# Side-chain replacements in a minibinder directed at ClpS

The target was the ATP-dependent Clp protease adapter protein ClpS from Kocuria: MSSAPAESPVLEREEQAVTAMNVPWNVVVWDDPVNLMSYVVYVFRAHFGYSDAKARKLMLEVHNRGRSIVFTGTLEEAETHVSSLHGYGLWATYEKAGEH

The starting design was a helical minibinder of 94 residues: MKLSKEELKKMTKEELAKLVEELLEKGDFEEAVEFLIETFAEQMGVSEELAEAKIEKYKAVIKKKDEEGMKKFVRKLARIVKAAIKQREEREAQ

The two are predicted to dock like this:
């Protein structure tokens, strides 16, 4: 169904747009055979401001499971985080959460 | 190696494992690294620039290893790529 430019669907579209824009996006960090575990912990603390305990938990998930969801937020936030994590040299991607 | 982007995007875990072991048997460790990183990039939508940077860096790392170390490195990288393929397969199955 194409989106009409008319005013009449604005209320429903704003509700639908808010719902679609509120669908969270996950930032995923993947395991990397080159990066040290301590470096990954450092990046999570430096970039996200996480506690040592949280950063270590996430790093262990990356190491043991191959990947971990390290942040959830808007698409714009996820894009920004992935770009920054690439600058730190981490494998990072984003994906839409709960969209199954 | 002659796989198209479409073939890399649709790679299965079984195909990946078979190709990696063939490359390891031939001693083609740098080609295995390239294949694995290119597969990961196509599976996950990672930019070509990042993939090329990773290829260059990982090749430099394996050059400092003996043959057994290069095999271990390649197999560790293969496990990471298999995890990416598993994620894709699970989404496609739902």
């Amino acid at each position: 169904m194409s989106s009409a430019p008319a005013e009449s669907p604005v209320l429903e579209r704003e509700e639908q747009a808010v719902t679609a824009m509120n669908v969270p996006w996950n930032v995923v960090v993947w395991d990397d055979p080159v990066n040290l575990m301590s470096y990954v912990v450092y990046v999570f603390r430096a970039h996200f401001g996480y506690s040592d305990a949280k950063a270590r938990k996430l790093m262990l998930e990356v190491h043991n499971r191959g990947r971990s969801i390290v942040f959830t937020g808007t698409l714009e936030e996820a894009e920004t985080h992935v770009s920054s994590l690439h600058g730190y040299g981490l494998w990072a991607t984003y994906e839409k959460a709960g969209e199954h | 190696m002659k796989l198209s982007k479409e073939e890399l995007k649709k790679m299965t875990k079984e195909e990946l494992a078979k190709l990696v072991e063939e490359l390891l048997e031939k001693g083609d460790f740098e080609e295995a690294v390239e294949f694995l990183i290119e597969t990961f990039a196509e599976q996950m939508g990672v930019s070509e620039e990042l993939a090329e940077a990773k290829i260059e860096k990982y090749k430099a790392v394996i050059k400092k290893k003996d043959e057994e170390g290069m095999k271990k490195f390649v197999r560790k990288l293969a496990r990471i790529v298999k995890a990416a393929i598993k994620q894709r397969e699970e989404r496609e199955a739902q």

The site combined exposed strand residues of the target, notably W30, W91 and T93, with a loop carrying acidic D31 and D32 and nonpolar P33 and V34. The binder approached it with helices 3, 4 and 5. All structures and changes in binding described here were predicted, and none was measured. Each design was made from, and compared with, the best one so far, termed the reference.

## A17S and E38R

Neither A17 in binder helix 2 nor E38 in helix 3 had a lasting contact with the target. With A17S and E38R installed, the binder was predicted to be superior, and it became the reference. The new residues also stayed clear of the target, so the contacts did not explain the gain.

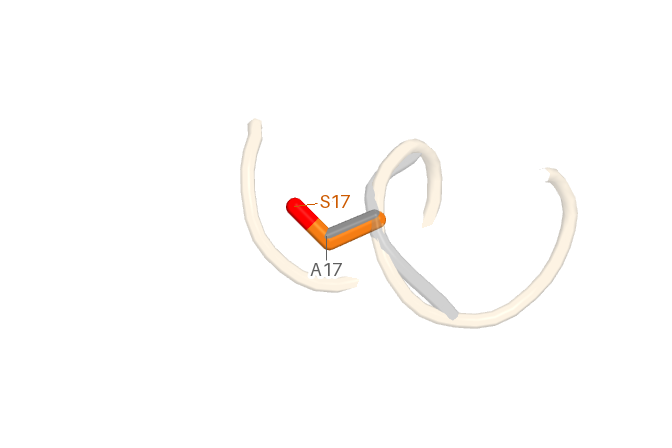
A17S, with the old side chain gray and the new one orange; target residues, blue in other close-ups, are too distant to appear. These views use one predicted model apiece and draw its polar contacts as dashes; the discussion ignores those that don't recur across predictions.

## M44H and Y58F

Binder M44 in helix 3 lay against target W30 and T93, while Y58 in helix 4 hydrogen-bonded to target D32 and W91. Following M44H and Y58F, the modelled complex was far less stable. H44 made no steady contact, and F58 still covered target D32, P33 and V34 but formed neither hydrogen bond. The missing hydroxyl plausibly contributed, although its effect was not isolated.

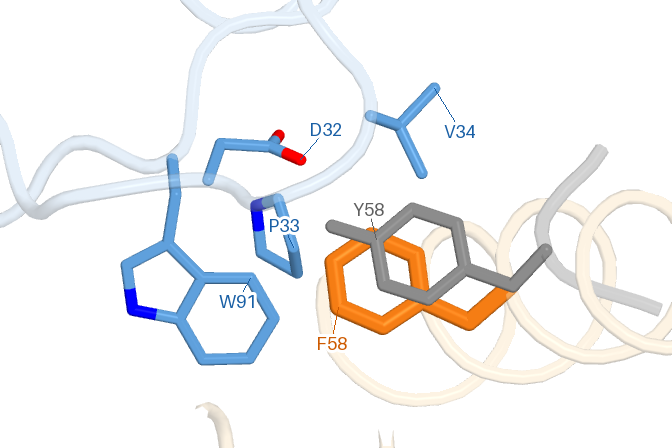
Y58F beside target D32, P33, V34 and W91.

## M44Q, K54R and A84K

Binder K54 in helix 4 formed a salt bridge with target D32 and a hydrogen bond to the G89 backbone. M44 rested on target W30, which A84 in helix 5 only grazed. On replacement of all three, predicted binding went down sharply. The binder shifted, with Q44 meeting target H86 and K84 meeting T93. R54 lost both polar links, suggesting that positive charge alone could not substitute for lysine's fit.

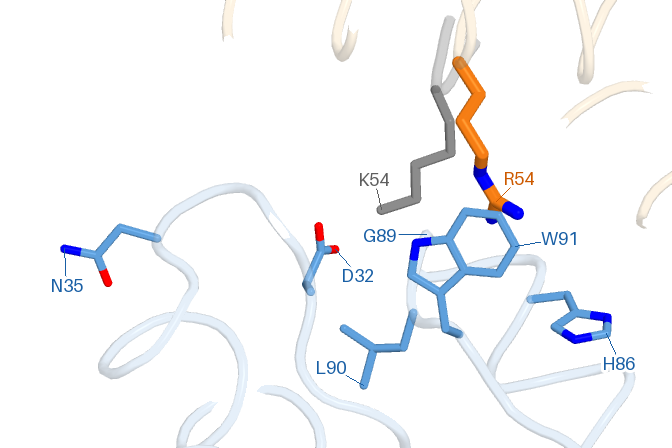
K54R among target D32, N35, H86, G89 and W91.

## E56K, K65V and I80T

Binder I80 in helix 5 touched target D31, whereas E56 in helix 4 and loop residue K65 had no steady partner. Judged against the reference, E56K, K65V and I80T conferred diminished binding in the model. T80 reached target W30 and hydrogen-bonded to the D31 backbone, while binder V46 left target H86. The new bond may not have repaid the cost of burying a hydroxyl.

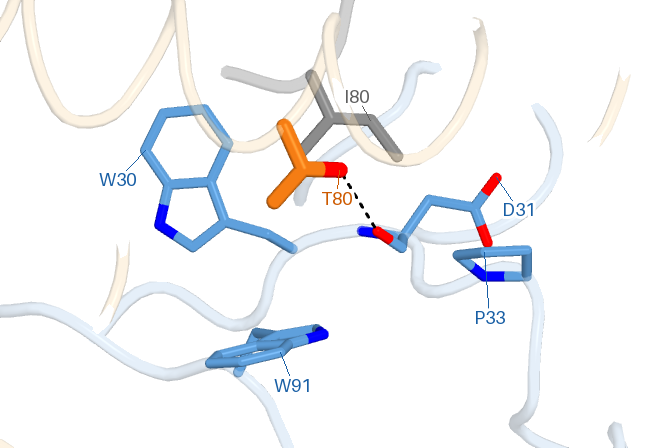
I80T with target W30, D31, P33 and W91.

## M44K, L50A and Y58K

Binder L50 in helix 4 covered target H86, G89 and W91, complementing M44 on the target's strands and Y58 on its loop. For predicted binding, M44K, L50A and Y58K were severely harmful. No reliable arrangement of the complex emerged. Removing an aromatic ring and nonpolar bulk while adding two charges probably disrupted too much of the interface.

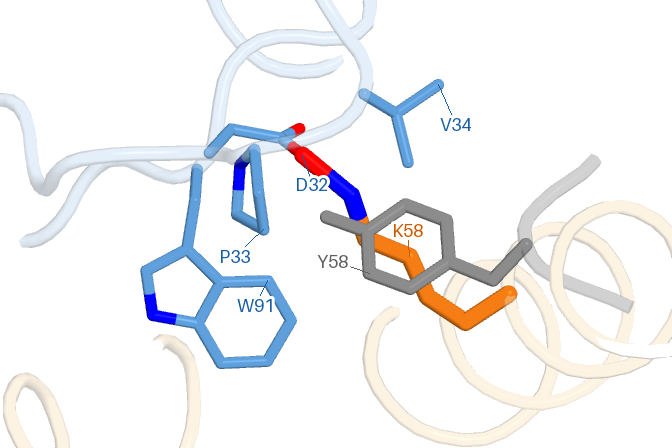
Y58K with target D32, P33, V34 and W91.

## I37V and F73Y

Binder I37 in helix 3 contacted target W91, and F73 in helix 5 contacted target P33 and V34. With I37V and F73Y installed, the binder was expected to be roughly equivalent, and the reference was retained. V37 kept target W91 and Y73 kept only P33. As the binder shifted, its F40 exchanged target W30 for H86 and T93, so gains may have balanced losses.

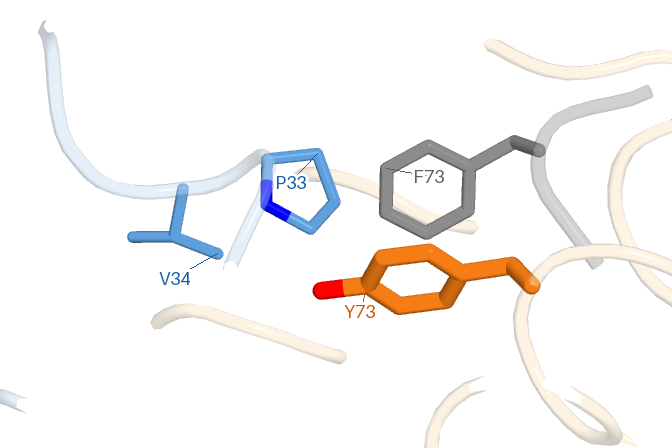
F73Y next to target P33 and V34.

## I37Y, L50Q and Q87K

Binder I37 and L50 both touched target W91, while Q87 in helix 5 lay on target W30 and hydrogen-bonded to E95. Following I37Y, L50Q and Q87K, the computed complex was less stable. In an altered pose, Y37 retained target W91, Q50 merely brushed H86 and G87, and K87 touched E95 and bonded to the H100 backbone. Reduced nonpolar cover from binder position 50 was one possible cause.

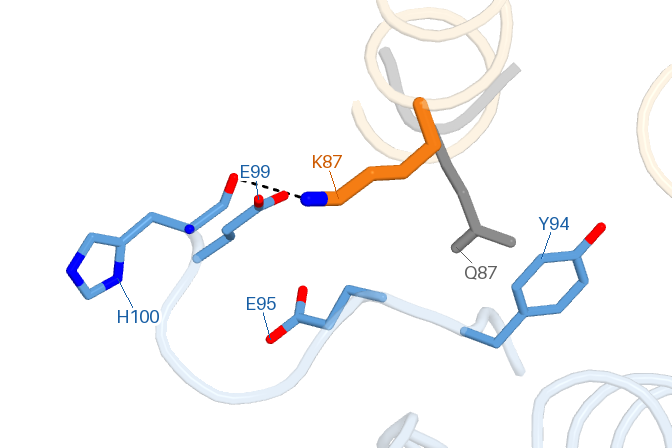
Q87K near target Y94, E95, E99 and H100.

## M44K and E90H

Binder M44 contacted target W30 and T93, and E90 in helix 5 hydrogen-bonded to target H100. With M44K and E90H, predicted binding went down. K44 kept target W30 and gained a salt bridge to E95, but H90 had no steady partner and binder Y58 no longer packed against target D32. The new ion pair apparently did not offset the losses elsewhere.

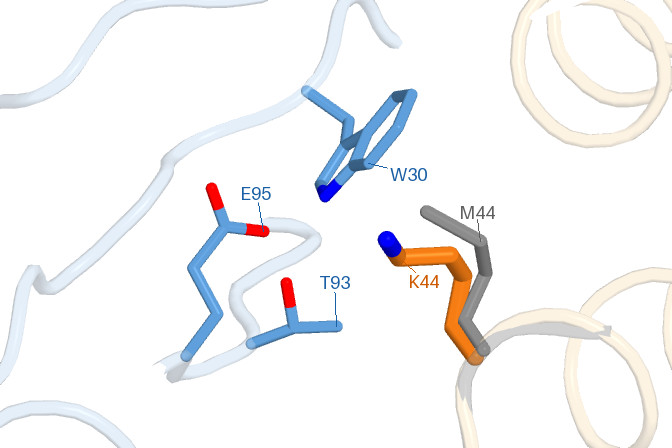
M44K with target W30, T93 and E95.

## M44L, L50H and I80K

Binder M44, L50 and I80 supplied nonpolar contacts to target W30, W91 and D31, respectively. Judged against the reference, M44L, L50H and I80K conferred greatly diminished predicted binding. L44 added target W91 and K80 formed a salt bridge with D31, but H50 kept only H86. Polar side chains may have been poorly suited to binder positions 50 and 80, although the leucine could also have contributed.

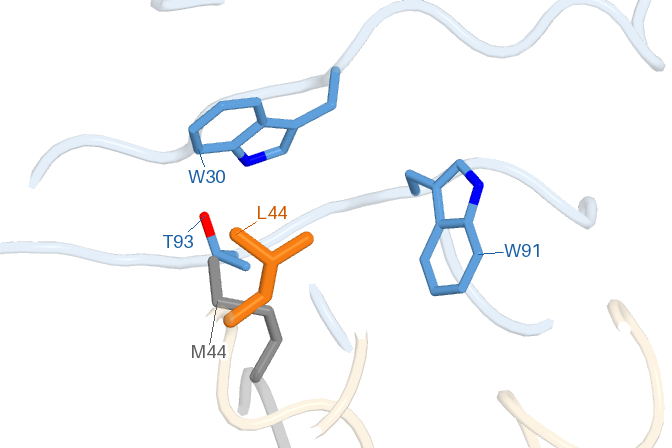
M44L against target W30, W91 and T93.

## F40D and M44R

Binder F40 in helix 3 spanned target W30 and W91, one turn from M44. For binding to the target, F40D and M44R were predicted to be very harmful. The binder could not be placed with confidence. Charged groups are costly to strip of water and were probably poor partners for the two tryptophans.

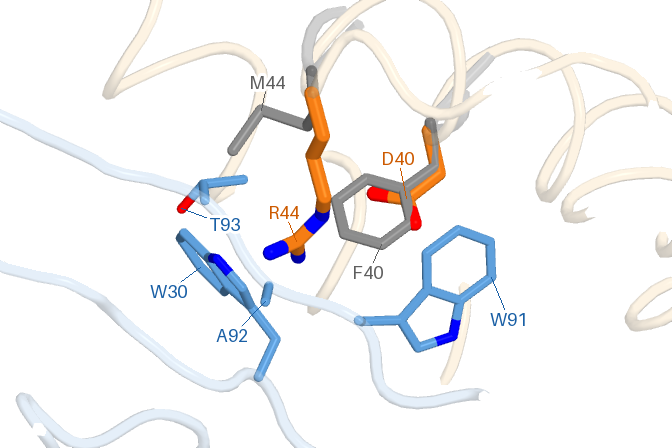
F40D and M44R overlaid on the reference pose, with target W30, W91, A92 and T93.

## F40H and Q87Y

Binder F40 and Q87 both lay against target W30, with Q87 also bonded to target E95. With F40H and Q87Y installed, the binder was predicted to be far inferior. Its placement was again uncertain, leaving no contacts to interpret. Together with the preceding design, this suggested that binder position 40 needed a nonpolar side chain, though neither replacement there was tested alone.

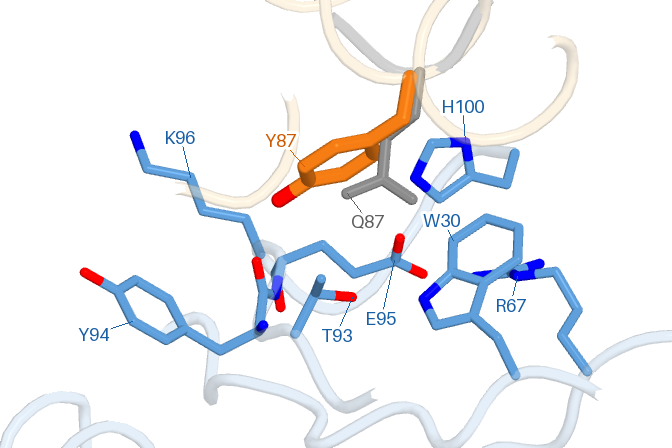
Q87Y overlaid on the reference pose, near target W30, R67, T93 and E95.

## K54E and E90R

Binder K54 paired with target D32, and binder E90 with target H100. Following K54E and E90R, the modelled complex was less stable. The binder moved, and E54 only skimmed target G89. R90 formed a salt bridge with target E99 but sat near the like-charged K96. Replacing the partner of target D32 with another acid was a likely source of the loss.

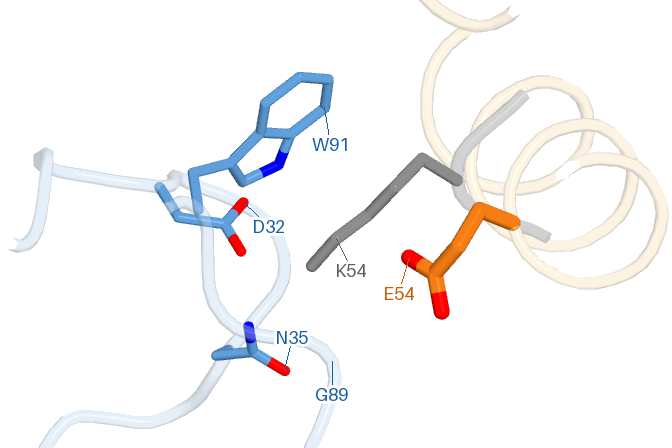
K54E with target D32, N35, G89 and W91.

## M44A and R91W

Binder M44 rested on target W30 and T93, whereas R91, late in helix 5, only grazed target W25, Y94 and E95. With M44A and R91W, predicted binding went up greatly, and this design became the reference.

A44 scarcely reached target H86, while the new tryptophan lay on target L75 and hydrogen-bonded to E79. The binder had shifted: its F40 moved from target W30 to H86 and T93, and its Y58 gained packing against target W91. A small residue at position 44 may have let the helices settle more favorably, but this design alone could not apportion the credit.

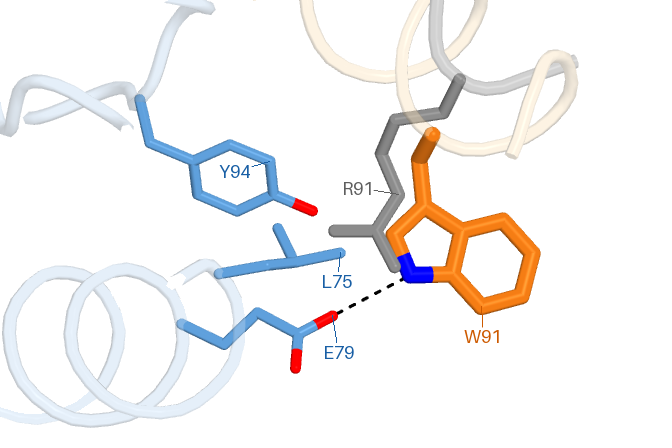
Binder R91W near target L75, E79 and Y94.

## D28K, E90L and W91R

Binder E90 now touched target W25 and bonded to the K96 backbone, close to acidic E99. Binder W91 contacted target L75 and E79, and loop residue D28 had no steady partner. Judged against the reference, D28K, E90L and W91R conferred essentially no change in predicted binding and were not kept. L90 retained target W25, and the restored R91 touched L75 and formed a salt bridge with E79. The tryptophan thus seemed dispensable, pointing to M44A as the likelier source of the preceding gain.

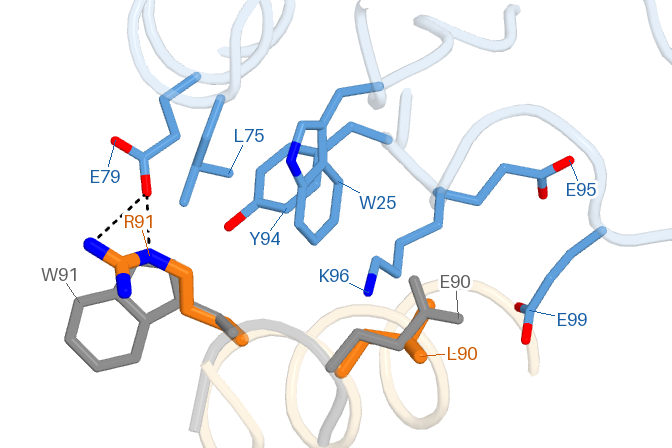
Binder E90L and W91R with target W25, L75, E79, K96 and E99.

## F73I, E90Q and W91R

Binder F73 lay on target P33 and V34, E90 on target W25, and binder W91 on target L75. For predicted binding, F73I, E90Q and W91R were beneficial, and all three entered the reference.

I73 had no steady target contact. Q90 packed against target W25 and K96 and kept the backbone hydrogen bond without placing a negative charge near E99. R91 again paired with target E79, while binder Y58, A83 and Q94 gained target P33, T93 and L75, respectively. Relief of repulsion and extra room near the target loop were both plausible explanations.

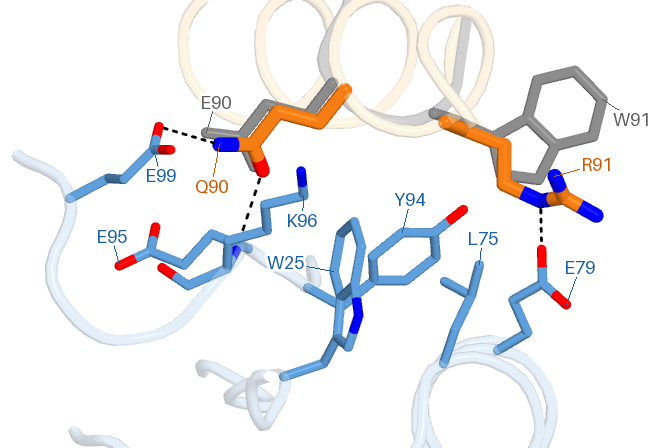
Binder E90Q and W91R with target W25, L75, E79, K96 and E99.

## E56K and Q90L

Binder E56 had no lasting target contact, and Q90 engaged target W25 and K96. With E56K and Q90L installed, the binder was predicted to be about equivalent, and the reference stood. L90 kept only target W25, and binder A83 lost target T93. The hydrogen bond from position 90 therefore appeared to matter little.

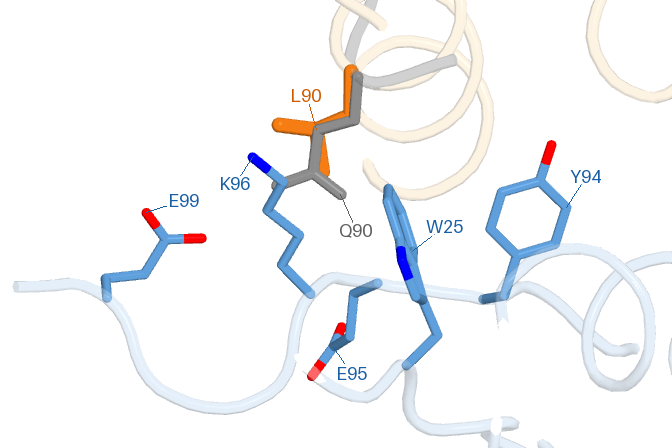
Q90L among target W25, Y94, E95, K96 and E99.

## The resulting design

The best design carried A17S, E38R, M44A, F73I and E90Q, and was predicted to bind far better than the starting one: MKLSKEELKKMTKEELSKLVEELLEKGDFEEAVEFLIRTFAEQAGVSEELAEAKIEKYKAVIKKKDEEGMKKIVRKLARIVKAAIKQREQREAQ

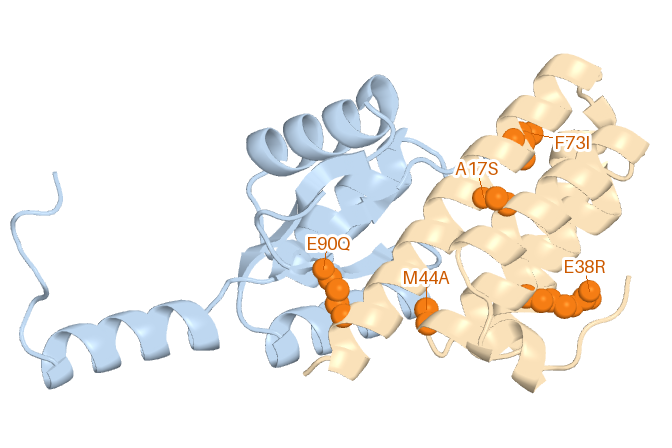
The final complex, with the target pale blue, the binder pale orange and side chains that differ from the start as orange spheres.

The predictions favored a nonpolar enclosure for target W91, built from binder I37, F40, L77 and I80 together with the ring of Y58. Beside it, they favored lysine at binder position 54 and tyrosine at 58, both making polar bonds to target D32. They also favored alanine at 44, since every design with a larger replacement there fared worse. At the end of helix 5, a neutral residue at 90 suited target W25, and either arginine or tryptophan at 91 suited target L75 and E79.

Designs were disfavored when they placed polar or charged residues at binder positions 40, 50 or 80, or replaced K54 or Y58, even when a new salt bridge appeared. Because replacements were always made in groups, these preferences remained inferences. Overall, the predictions favored preserving the contacts around target W91 and D32 while leaving the binder room to settle against them.